# Side-chain choices in a minibinder for a PD-(D/E)XK transposase

The target is a PD-(D/E)XK nuclease family transposase from Ligilactobacillus agilis, possibly a single domain of it: MLCTNENGDQFNVELQMVDEHNLAQRSRYYHALITNNMLAAGVDYQALRETWVIFLCAFDYLGLGLASDYFQMLSHYADHHALGDGSHTVVLNAKGNWSEVNDELKGIFS

The starting design is a 72-residue, three-helix minibinder: QSEWNMRLENLMRNVGEFFEEYEADEDERRIFESKLEAIEAAMESGSSDSPRLLLRAATALAELMAEVVQRQ

A model of the two together, with the target as the first chain:
Amino acid sequence: MLCTNENGDQFNVELQMVDEHNLAQRSRYYHALITNNMLAAGVDYQALRETWVIFLCAFDYLGLGLASDYFQMLSHYADHHALGDGSHTVVLNAKGNWSEVNDELKGIFS
Amino acid sequence: QSEWNMRLENLMRNVGEFFEEYEADEDERRIFESKLEAIEAAMESGSSDSPRLLLRAATALAELMAEVVQRQ
């Protein structure tokens, strides 16, 4: 489900019932598809807005047991300093450990 | 824009199939529909706070999914 806010940021929410072992690639594809729609109007790269891909999963994709996880581009050598490209991927895991993380802490993850 | 409408339709269908597969009762369906409405409201608001609102709504839905999935 794709949505745009007042700032032009775009959000894609996907429900995944079955692990097809391609979630990371699908995230990359969705970010690229959304970004390409922004550039198709001849827009300067500096005008690109944020892209959010949010997966609701009935499976534990990485086997880490995390109820929620967040991914962005980070510098490998500079203490994981964010690149700041505006791409955000969130994985919400229905098989994760929700008993140790209350809803308020999960909602602060932004 | 037609691709966006197809993805919204697919999300709603997958949600319905999820609750049919896990045989959710009427109360669980009602709670689930409420959380889905919160996701829709967050997306439609268009406010600058929408990423935060959307994440809260999606997190609440995922927690409900976890309760259904883990009761097996």

All complexes here are computer models, and every binding outcome is predicted from them rather than measured.

The site is largely hydrophobic. Binder helix 3 lies across target strand residues Phe11, Val13, Trp52, Ile54 and Leu92 and reaches the loop containing Trp98. Helices 1 and 2 meet the target's N-terminal stretch, from Met1 to Met17. Each candidate carries replacements in the binder and is compared with the parent sequence, the best design up to that point.

## Candidate 1

What happens when helix 3 receives p.Leu55Val and p.Glu63Arg?

Prediction: The pair is computed to be favorable and enters the parent sequence. Leu55 touches target Val90, whereas valine meets Leu105 and Phe109. Glu63 forms a salt bridge with target Lys106; arginine pairs with Asp103 instead, keeps the Trp98 contact and hydrogen-bonds to the backbone of Trp98 and Val101. Arginine can donate hydrogen bonds to loop carbonyls, which glutamate cannot, but either replacement could account for the gain.

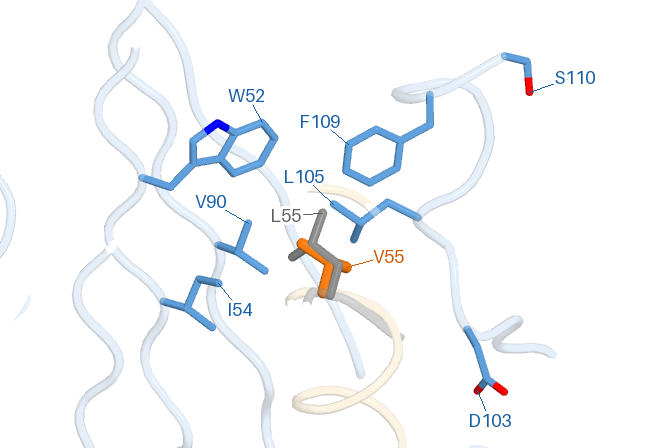
The p.Leu55Val site near target Val90, Leu105 and Phe109, with the old side chain gray, the new one orange and target residues blue. Dashes in these pictures mark polar contacts in a single prediction; the text counts only contacts that most of the models share.

## Candidate 2

How does p.Asn14Arg, in helix 1, affect the complex?

Prediction: Binding is computed to be about the same, so the parent stays. Both residues lie against target Leu15, and arginine adds a hydrogen bond to its backbone. The salt bridge from binder Arg63 to target Asp103 disappears, perhaps offsetting that bond.

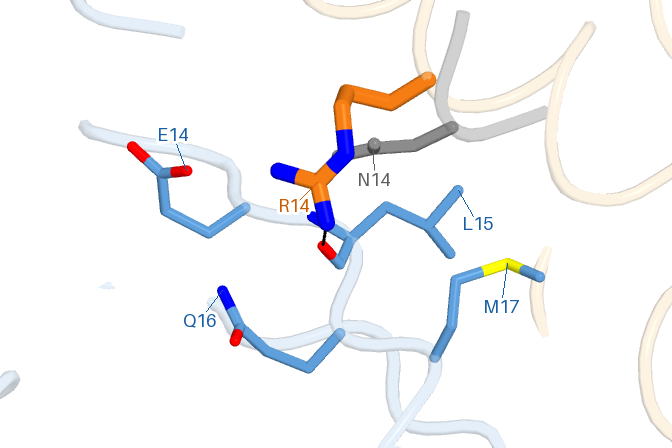
The p.Asn14Arg site beside target Glu14, Leu15 and Met17.

## Candidate 3

What does p.Leu54Val do in helix 3?

Prediction: Predicted binding is much stronger, and Val54 is carried forward. Leucine touches target Phe11, Val13 and Ile54, while valine retains only Phe11. Elsewhere, binder Trp4, Glu21 and Phe32 gain contacts with target Leu33, Met17 and Leu15, respectively, although Gly46 loses a backbone hydrogen bond. A shorter hydrophobic side chain may let the whole binder settle better against the strands.

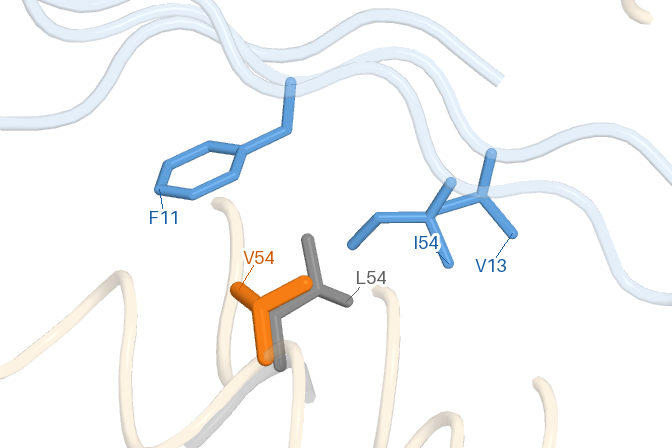
The p.Leu54Val site facing target Phe11, Val13 and Ile54.

## Candidate 4

What follows from p.Met43Trp in helix 2 with p.Ala66Met in helix 3?

Prediction: This combination is computed to be strongly unfavorable and is dropped. Met43 touches target Met1, Cys3, Phe11 and Val13. Tryptophan gives up Met1 and Val13 for more polar neighbors, including Asn5, Asp9 and Gln10, and hydrogen-bonds to the target backbone. Met66 keeps alanine's partners, target Ala94 and Trp98. Extra bulk at either position may disturb the fit.

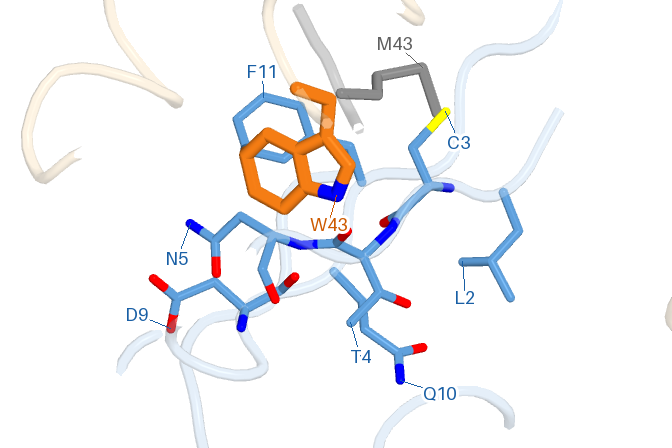
The p.Met43Trp site among target Cys3, Asn5, Asp9 and Phe11.

## Candidate 5

How do two aromatic replacements, p.Val15Tyr in helix 1 and p.Pro51Phe in helix 3, fare?

Prediction: Predicted binding is much weaker, leaving the parent in place. Tyr15 makes fuller contact with target Leu15 than valine does, but binder Phe32 loses that partner. Phe51 meets the same target aromatics as proline: Phe11, Trp52 and Phe109. The contacts explain little, though proline's compact ring may suit both this cluster and the start of a helix.

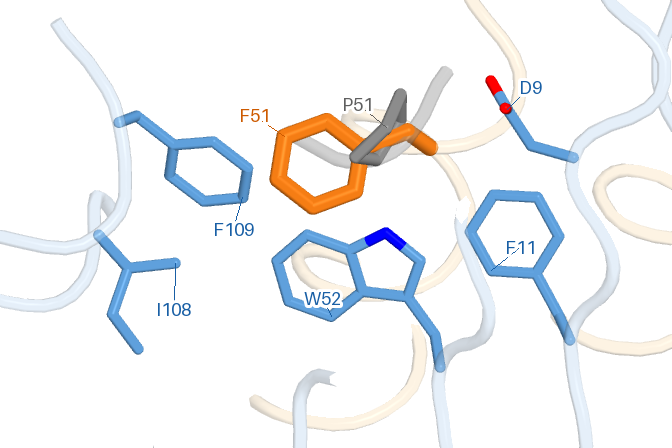
The p.Pro51Phe site among target Phe11, Trp52 and Phe109.

## Candidate 6

What is the effect of p.Ala62Val in helix 3?

Prediction: The replacement is computed to be unfavorable, so Ala62 stays. Alanine rests against target Leu92 and Trp98, and valine also reaches Leu56, Asn93 and Ala94. However, binder Trp4, Arg7 and Phe32 lose contacts farther away. The branched side chain probably acts as a wedge where a methyl group fits.

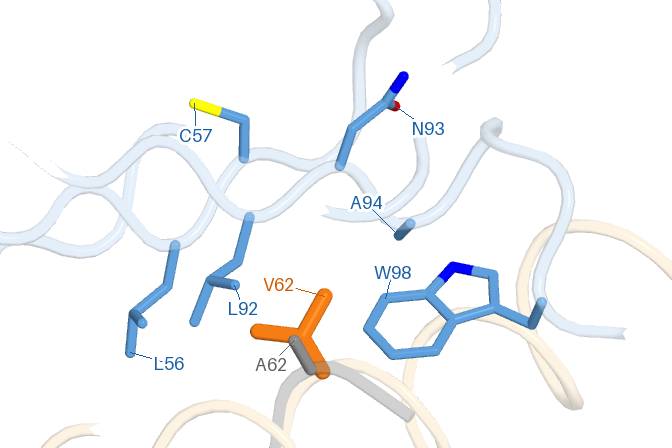
The p.Ala62Val site near target Leu56, Leu92, Ala94 and Trp98.

## Candidate 7

How does helix 1 respond to p.Trp4Gln and p.Asn14Ser?

Prediction: Predicted binding is essentially unchanged, and neither is kept. Trp4 touches target Leu2, Asn12, Leu33 and Ile34, whereas glutamine only grazes Gln10. Serine lacks the hydrogen bond Asn14 makes in this parent to the backbone of target Leu15. Binder Arg7 moves from target Tyr30 to Phe11 and Asn12, suggesting that this helix has alternative ways to sit.

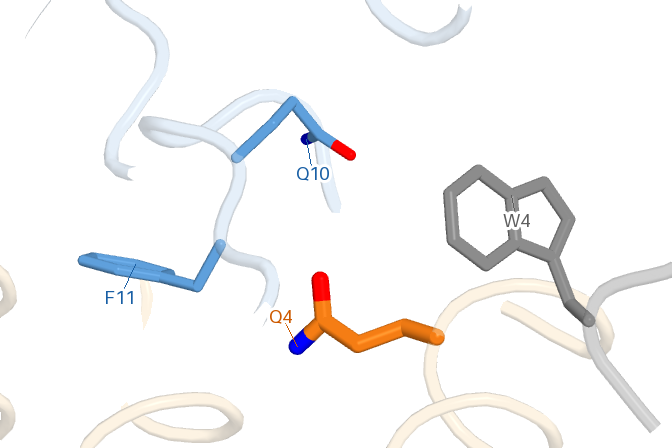
The p.Trp4Gln site near target Gln10 and Phe11, with the old binder laid onto the new pose.

## Candidate 8

What if p.Asn14Ser in helix 1 is paired with p.Arg63Glu in helix 3?

Prediction: Predicted binding is weaker, and the parent stands. Serine again only brushes target Leu15. Glu63 still touches target Trp98 but loses the backbone hydrogen bonds and the Asp103 salt bridge, bringing a negative charge near an acidic loop. Since Ser14 is tolerated in candidate 7, losing arginine is the likelier cause, though it is not tested alone.

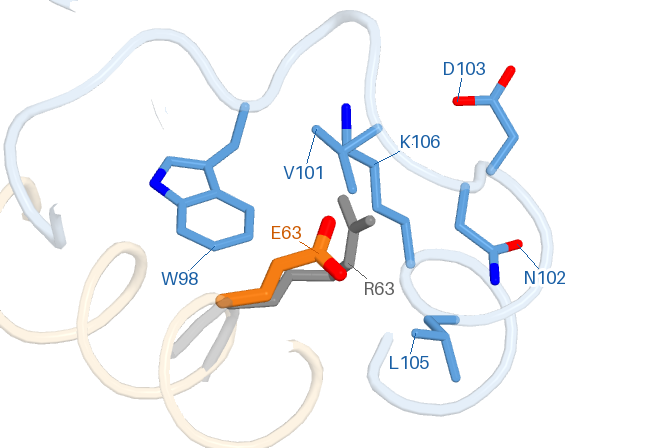
The p.Arg63Glu site beside target Trp98, Val101 and Asp103.

## Candidate 9

What comes of p.Phe32Trp and p.Glu40Arg, both in helix 2?

Prediction: Together they are computed to be favorable, and both join the parent sequence. Trp32 gives up phenylalanine's contact with target Leu15 and finds no lasting partner. Arg40 keeps glutamate's contact with target Met1 and extends to Cys3. The binder repositions: Glu3 hydrogen-bonds to target Asn37, and Trp4 leaves target Leu33 for Asn5 and Gly8. The benefit may come from this new seating, and cannot be assigned to one replacement.

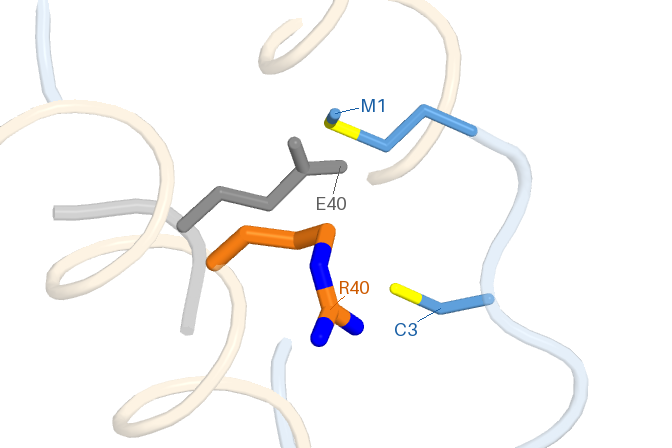
The p.Glu40Arg site next to target Met1 and Cys3.

## Candidate 10

Where do p.Phe18Val in helix 1 and p.Val55Tyr in helix 3 lead?

Prediction: They lead to much weaker predicted binding and are discarded. Val18 keeps target Met17 but loses phenylalanine's contact with Leu15. Tyr55 leaves target Trp52, reaches Val90, Asp103 and Glu104, and hydrogen-bonds to Ser68. The binder moves, and its Trp4 loses its hold around target Gly8. Lost hydrophobic cover at 18, crowding at 55, or both could be responsible.

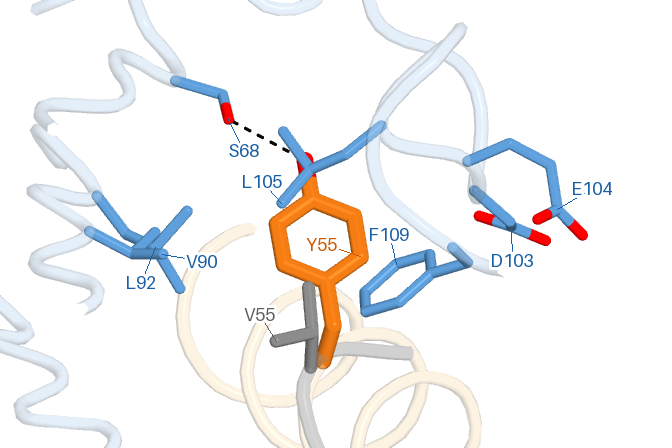
The p.Val55Tyr site near target Ser68, Val90, Leu105 and Phe109.

## Candidate 11

What does the charge reversal p.Glu9Arg do in helix 1?

Prediction: It is computed to be neutral and is not retained. Glutamate has no persistent target partner, while arginine reaches target Leu2. This contact probably lies too far toward the exposed rim to matter.

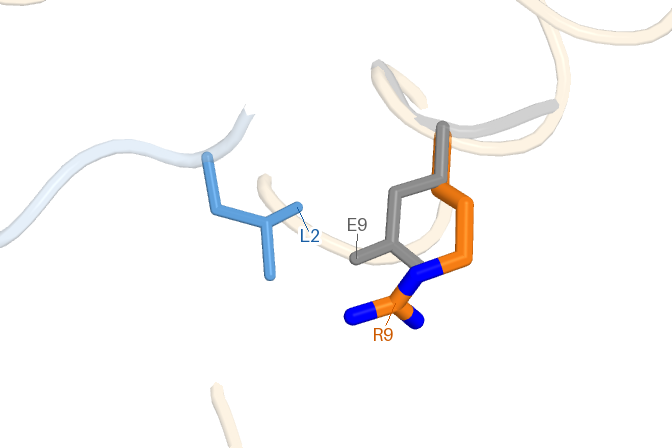
The p.Glu9Arg site beside target Leu2.

## Candidate 12

How do p.Glu3Leu in helix 1 and p.Leu61Val in helix 3 compare with the parent?

Prediction: Predicted binding is comparable, so the parent continues. Leu3 cannot form glutamate's hydrogen bond to target Asn37, and the shorter Val61 scarcely reaches target Leu56, which leucine touches. Neither interaction appears essential.

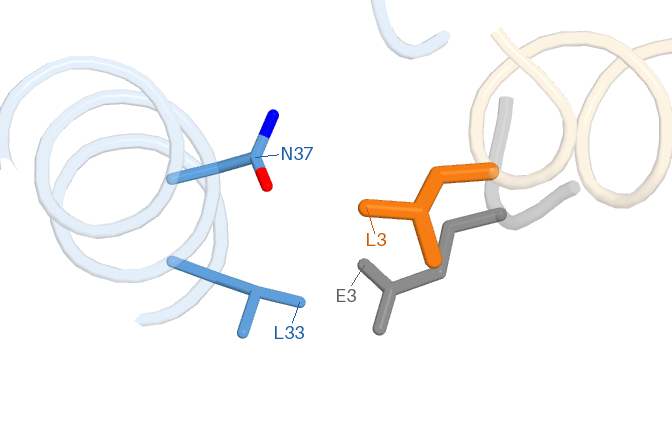
The p.Glu3Leu site near target Leu33 and Asn37.

## Candidate 13

What results when helix 3 takes p.Arg52Ile and p.Ala62Leu?

Prediction: The pair is computed to be highly unfavorable and is set aside; the complex is too uncertain for new contacts to be read. In the parent, Arg52 touches target Phe109 and forms a salt bridge with Glu104, which isoleucine cannot do. Leucine brings bulk to alanine's place against target Leu92 and Trp98. Crowding would agree with candidate 6, but the lost charge may also contribute.

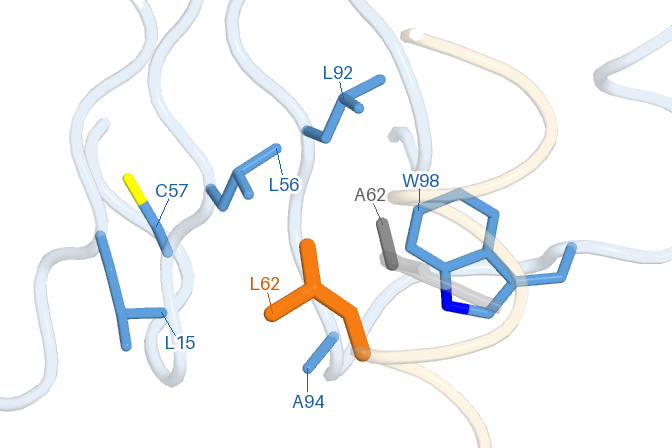
The p.Ala62Leu site near target Leu56, Leu92 and Trp98.

## Candidate 14

What happens with p.Trp4Gln and p.Asn5Arg near the start of helix 1?

Prediction: Predicted binding hardly changes, and the parent is retained. Trp4 touches target Cys3, Gly8 and Asp9 and hydrogen-bonds to the Asn5 backbone; glutamine merely skims Glu6 and Gln10. Arg5 loses asparagine's hydrogen bond to the backbone of target Cys3. As in candidate 7, the tryptophan looks dispensable despite its broad contact.

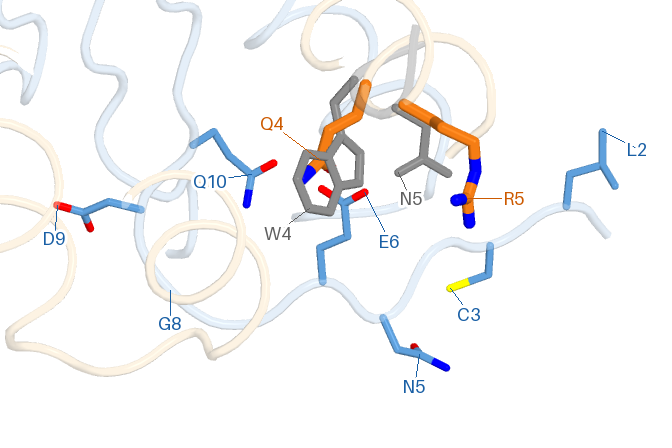
The p.Trp4Gln and p.Asn5Arg sites near target Cys3, Glu6, Gly8 and Gln10.

## Candidate 15

What is the effect of the conservative helix 1 pair p.Arg7Lys and p.Asn14Gln?

Prediction: The effect is computed to be neutral, and neither carries over. Arg7 hydrogen-bonds to target Asn12 and the Phe11 backbone, whereas lysine just brushes Asn12. Position 14 only grazes target Leu15 with either amide. Water may readily substitute for the lost hydrogen bonds.

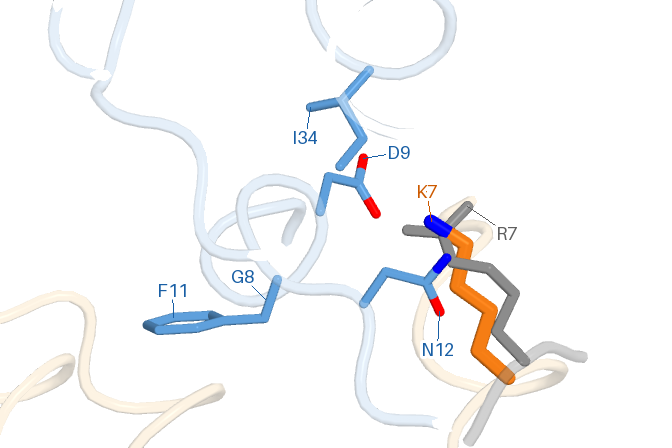
The p.Arg7Lys site beside target Phe11 and Asn12.

## Candidate 16

How does the complex respond to p.Phe18Asn in helix 1 and p.Ala58Ile in helix 3?

Prediction: Predicted binding is far weaker, so both are rejected. Asn18 keeps target Met17 but loses Leu15. Ala58 lightly touches target Ile54, Leu56 and Leu92, while isoleucine presses against them and Val13. The binder is displaced, breaking hydrogen bonds from its Glu3 and Trp4. Isoleucine may prop helix 3 away from the strands, although losing Phe18 could matter as much.

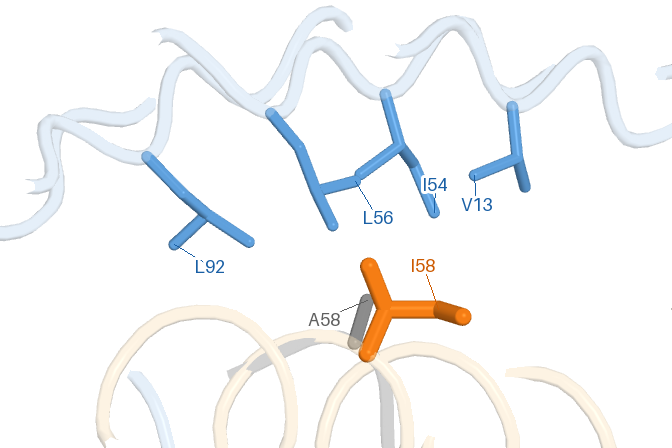
The p.Ala58Ile site facing target Val13, Ile54, Leu56 and Leu92.

## Candidate 17

What follows from p.Asn14Glu in helix 1 with p.Met65Pro in helix 3?

Prediction: This pairing is computed to be strongly unfavorable, yields no reliable binding arrangement and is dropped. In the parent, Asn14 is marginal to target Leu15, while Met65 lies against Leu15, Leu56 and Ala94. Proline shortens that hydrophobic reach and disrupts helical hydrogen bonding. It is the likelier cause, although glutamate at 14 is not tested separately.

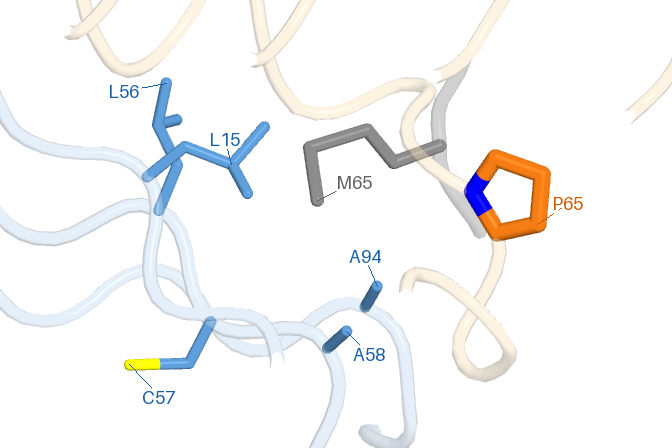
The p.Met65Pro site near target Leu15, Leu56 and Ala94, with the variant laid onto the earlier design's pose.

## Candidate 18

What does shortening two acids, p.Glu21Asp in helix 1 and p.Glu44Asp in helix 2, do?

Prediction: Predicted binding stays about level, as the parent is kept. Asp21 loses a faint contact with target Met17. The backbone at 44 keeps its hydrogen bond to target Asn5 but loses Asn7, while aspartate touches Cys3 and bonds to the Thr4 and Asn5 backbone. These gains may balance hydrogen bonds lost from helix 1.

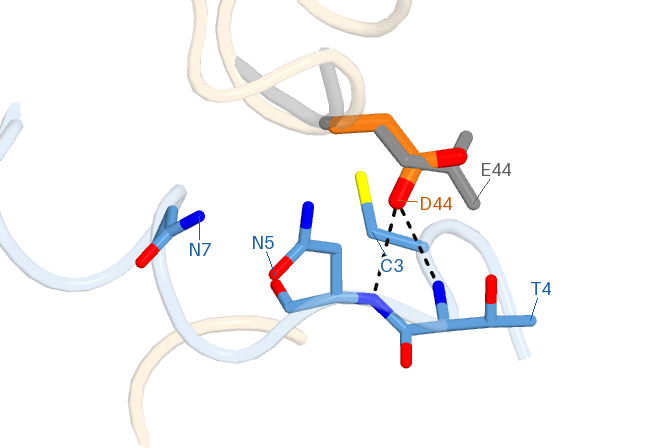
The p.Glu44Asp site beside target Cys3, Thr4, Asn5 and Asn7.

## Candidate 19

How does p.Asn5Glu in helix 1 fare?

Prediction: It is computed to make no appreciable difference and is not adopted. Asparagine touches target Cys3 and hydrogen-bonds to its backbone, while glutamate makes no sustained contact. With arginine also tolerated in candidate 14, this position seems indifferent to charge.

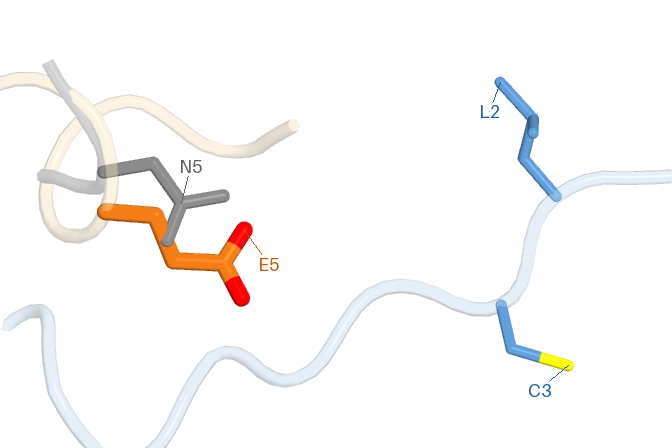
The p.Asn5Glu site near target Leu2 and Cys3.

## The resulting design

Candidate 9 is the best overall, combining p.Phe32Trp, p.Glu40Arg, p.Leu54Val, p.Leu55Val and p.Glu63Arg. Its interface is modeled with confidence, and its predicted binding is much stronger than the starting design's.

Its sequence is: QSEWNMRLENLMRNVGEFFEEYEADEDERRIWESKLEAIRAAMESGSSDSPRLVVRAATALARLMAEVVQRQ

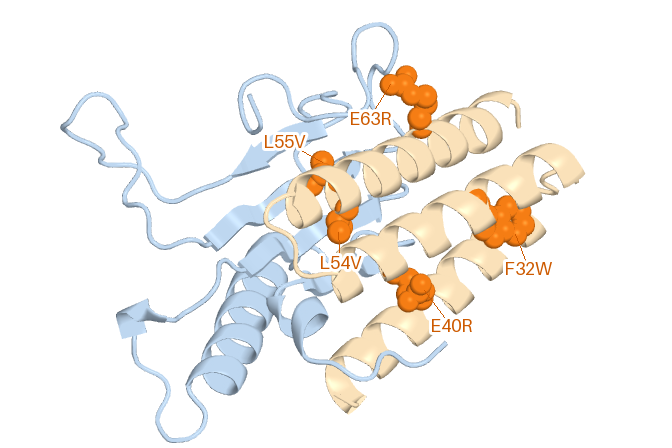
The whole final complex, with the target pale blue, the binder pale orange and side chains that differ from the start as orange spheres.

## What this target wants

The predictions favor an intact helix 3 presenting compact hydrophobic side chains to the target's strands. The clearest evidence comes from single replacements: valine over leucine at binder position 54, against target Phe11, and alanine over valine at 62, against Leu92 and Trp98. Paired replacements suggest keeping binder Pro51 and Val55 by target Trp52 and Phe109, and Ala58 over the strands. They also support binder Phe18 and Met65 around target Leu15.

Beside this core, the models favor arginine at binder position 63, facing target Asp103 and the neighboring backbone, and are consistent with keeping Arg52 opposite target Glu104. Binder Trp32 and Arg40 are supported only as a pair. Binder positions 3, 4, 5, 7, 9 and 14 tolerate varied side chains, so their contacts appear secondary.

The predictions argue against proline within helix 3 at 65 and against added bulk at 43, 51, 54, 55, 58 or 62, with the caution that only 54 and 62 are tested alone. On this surface, a side chain that touches more of the target often comes with weaker predicted binding.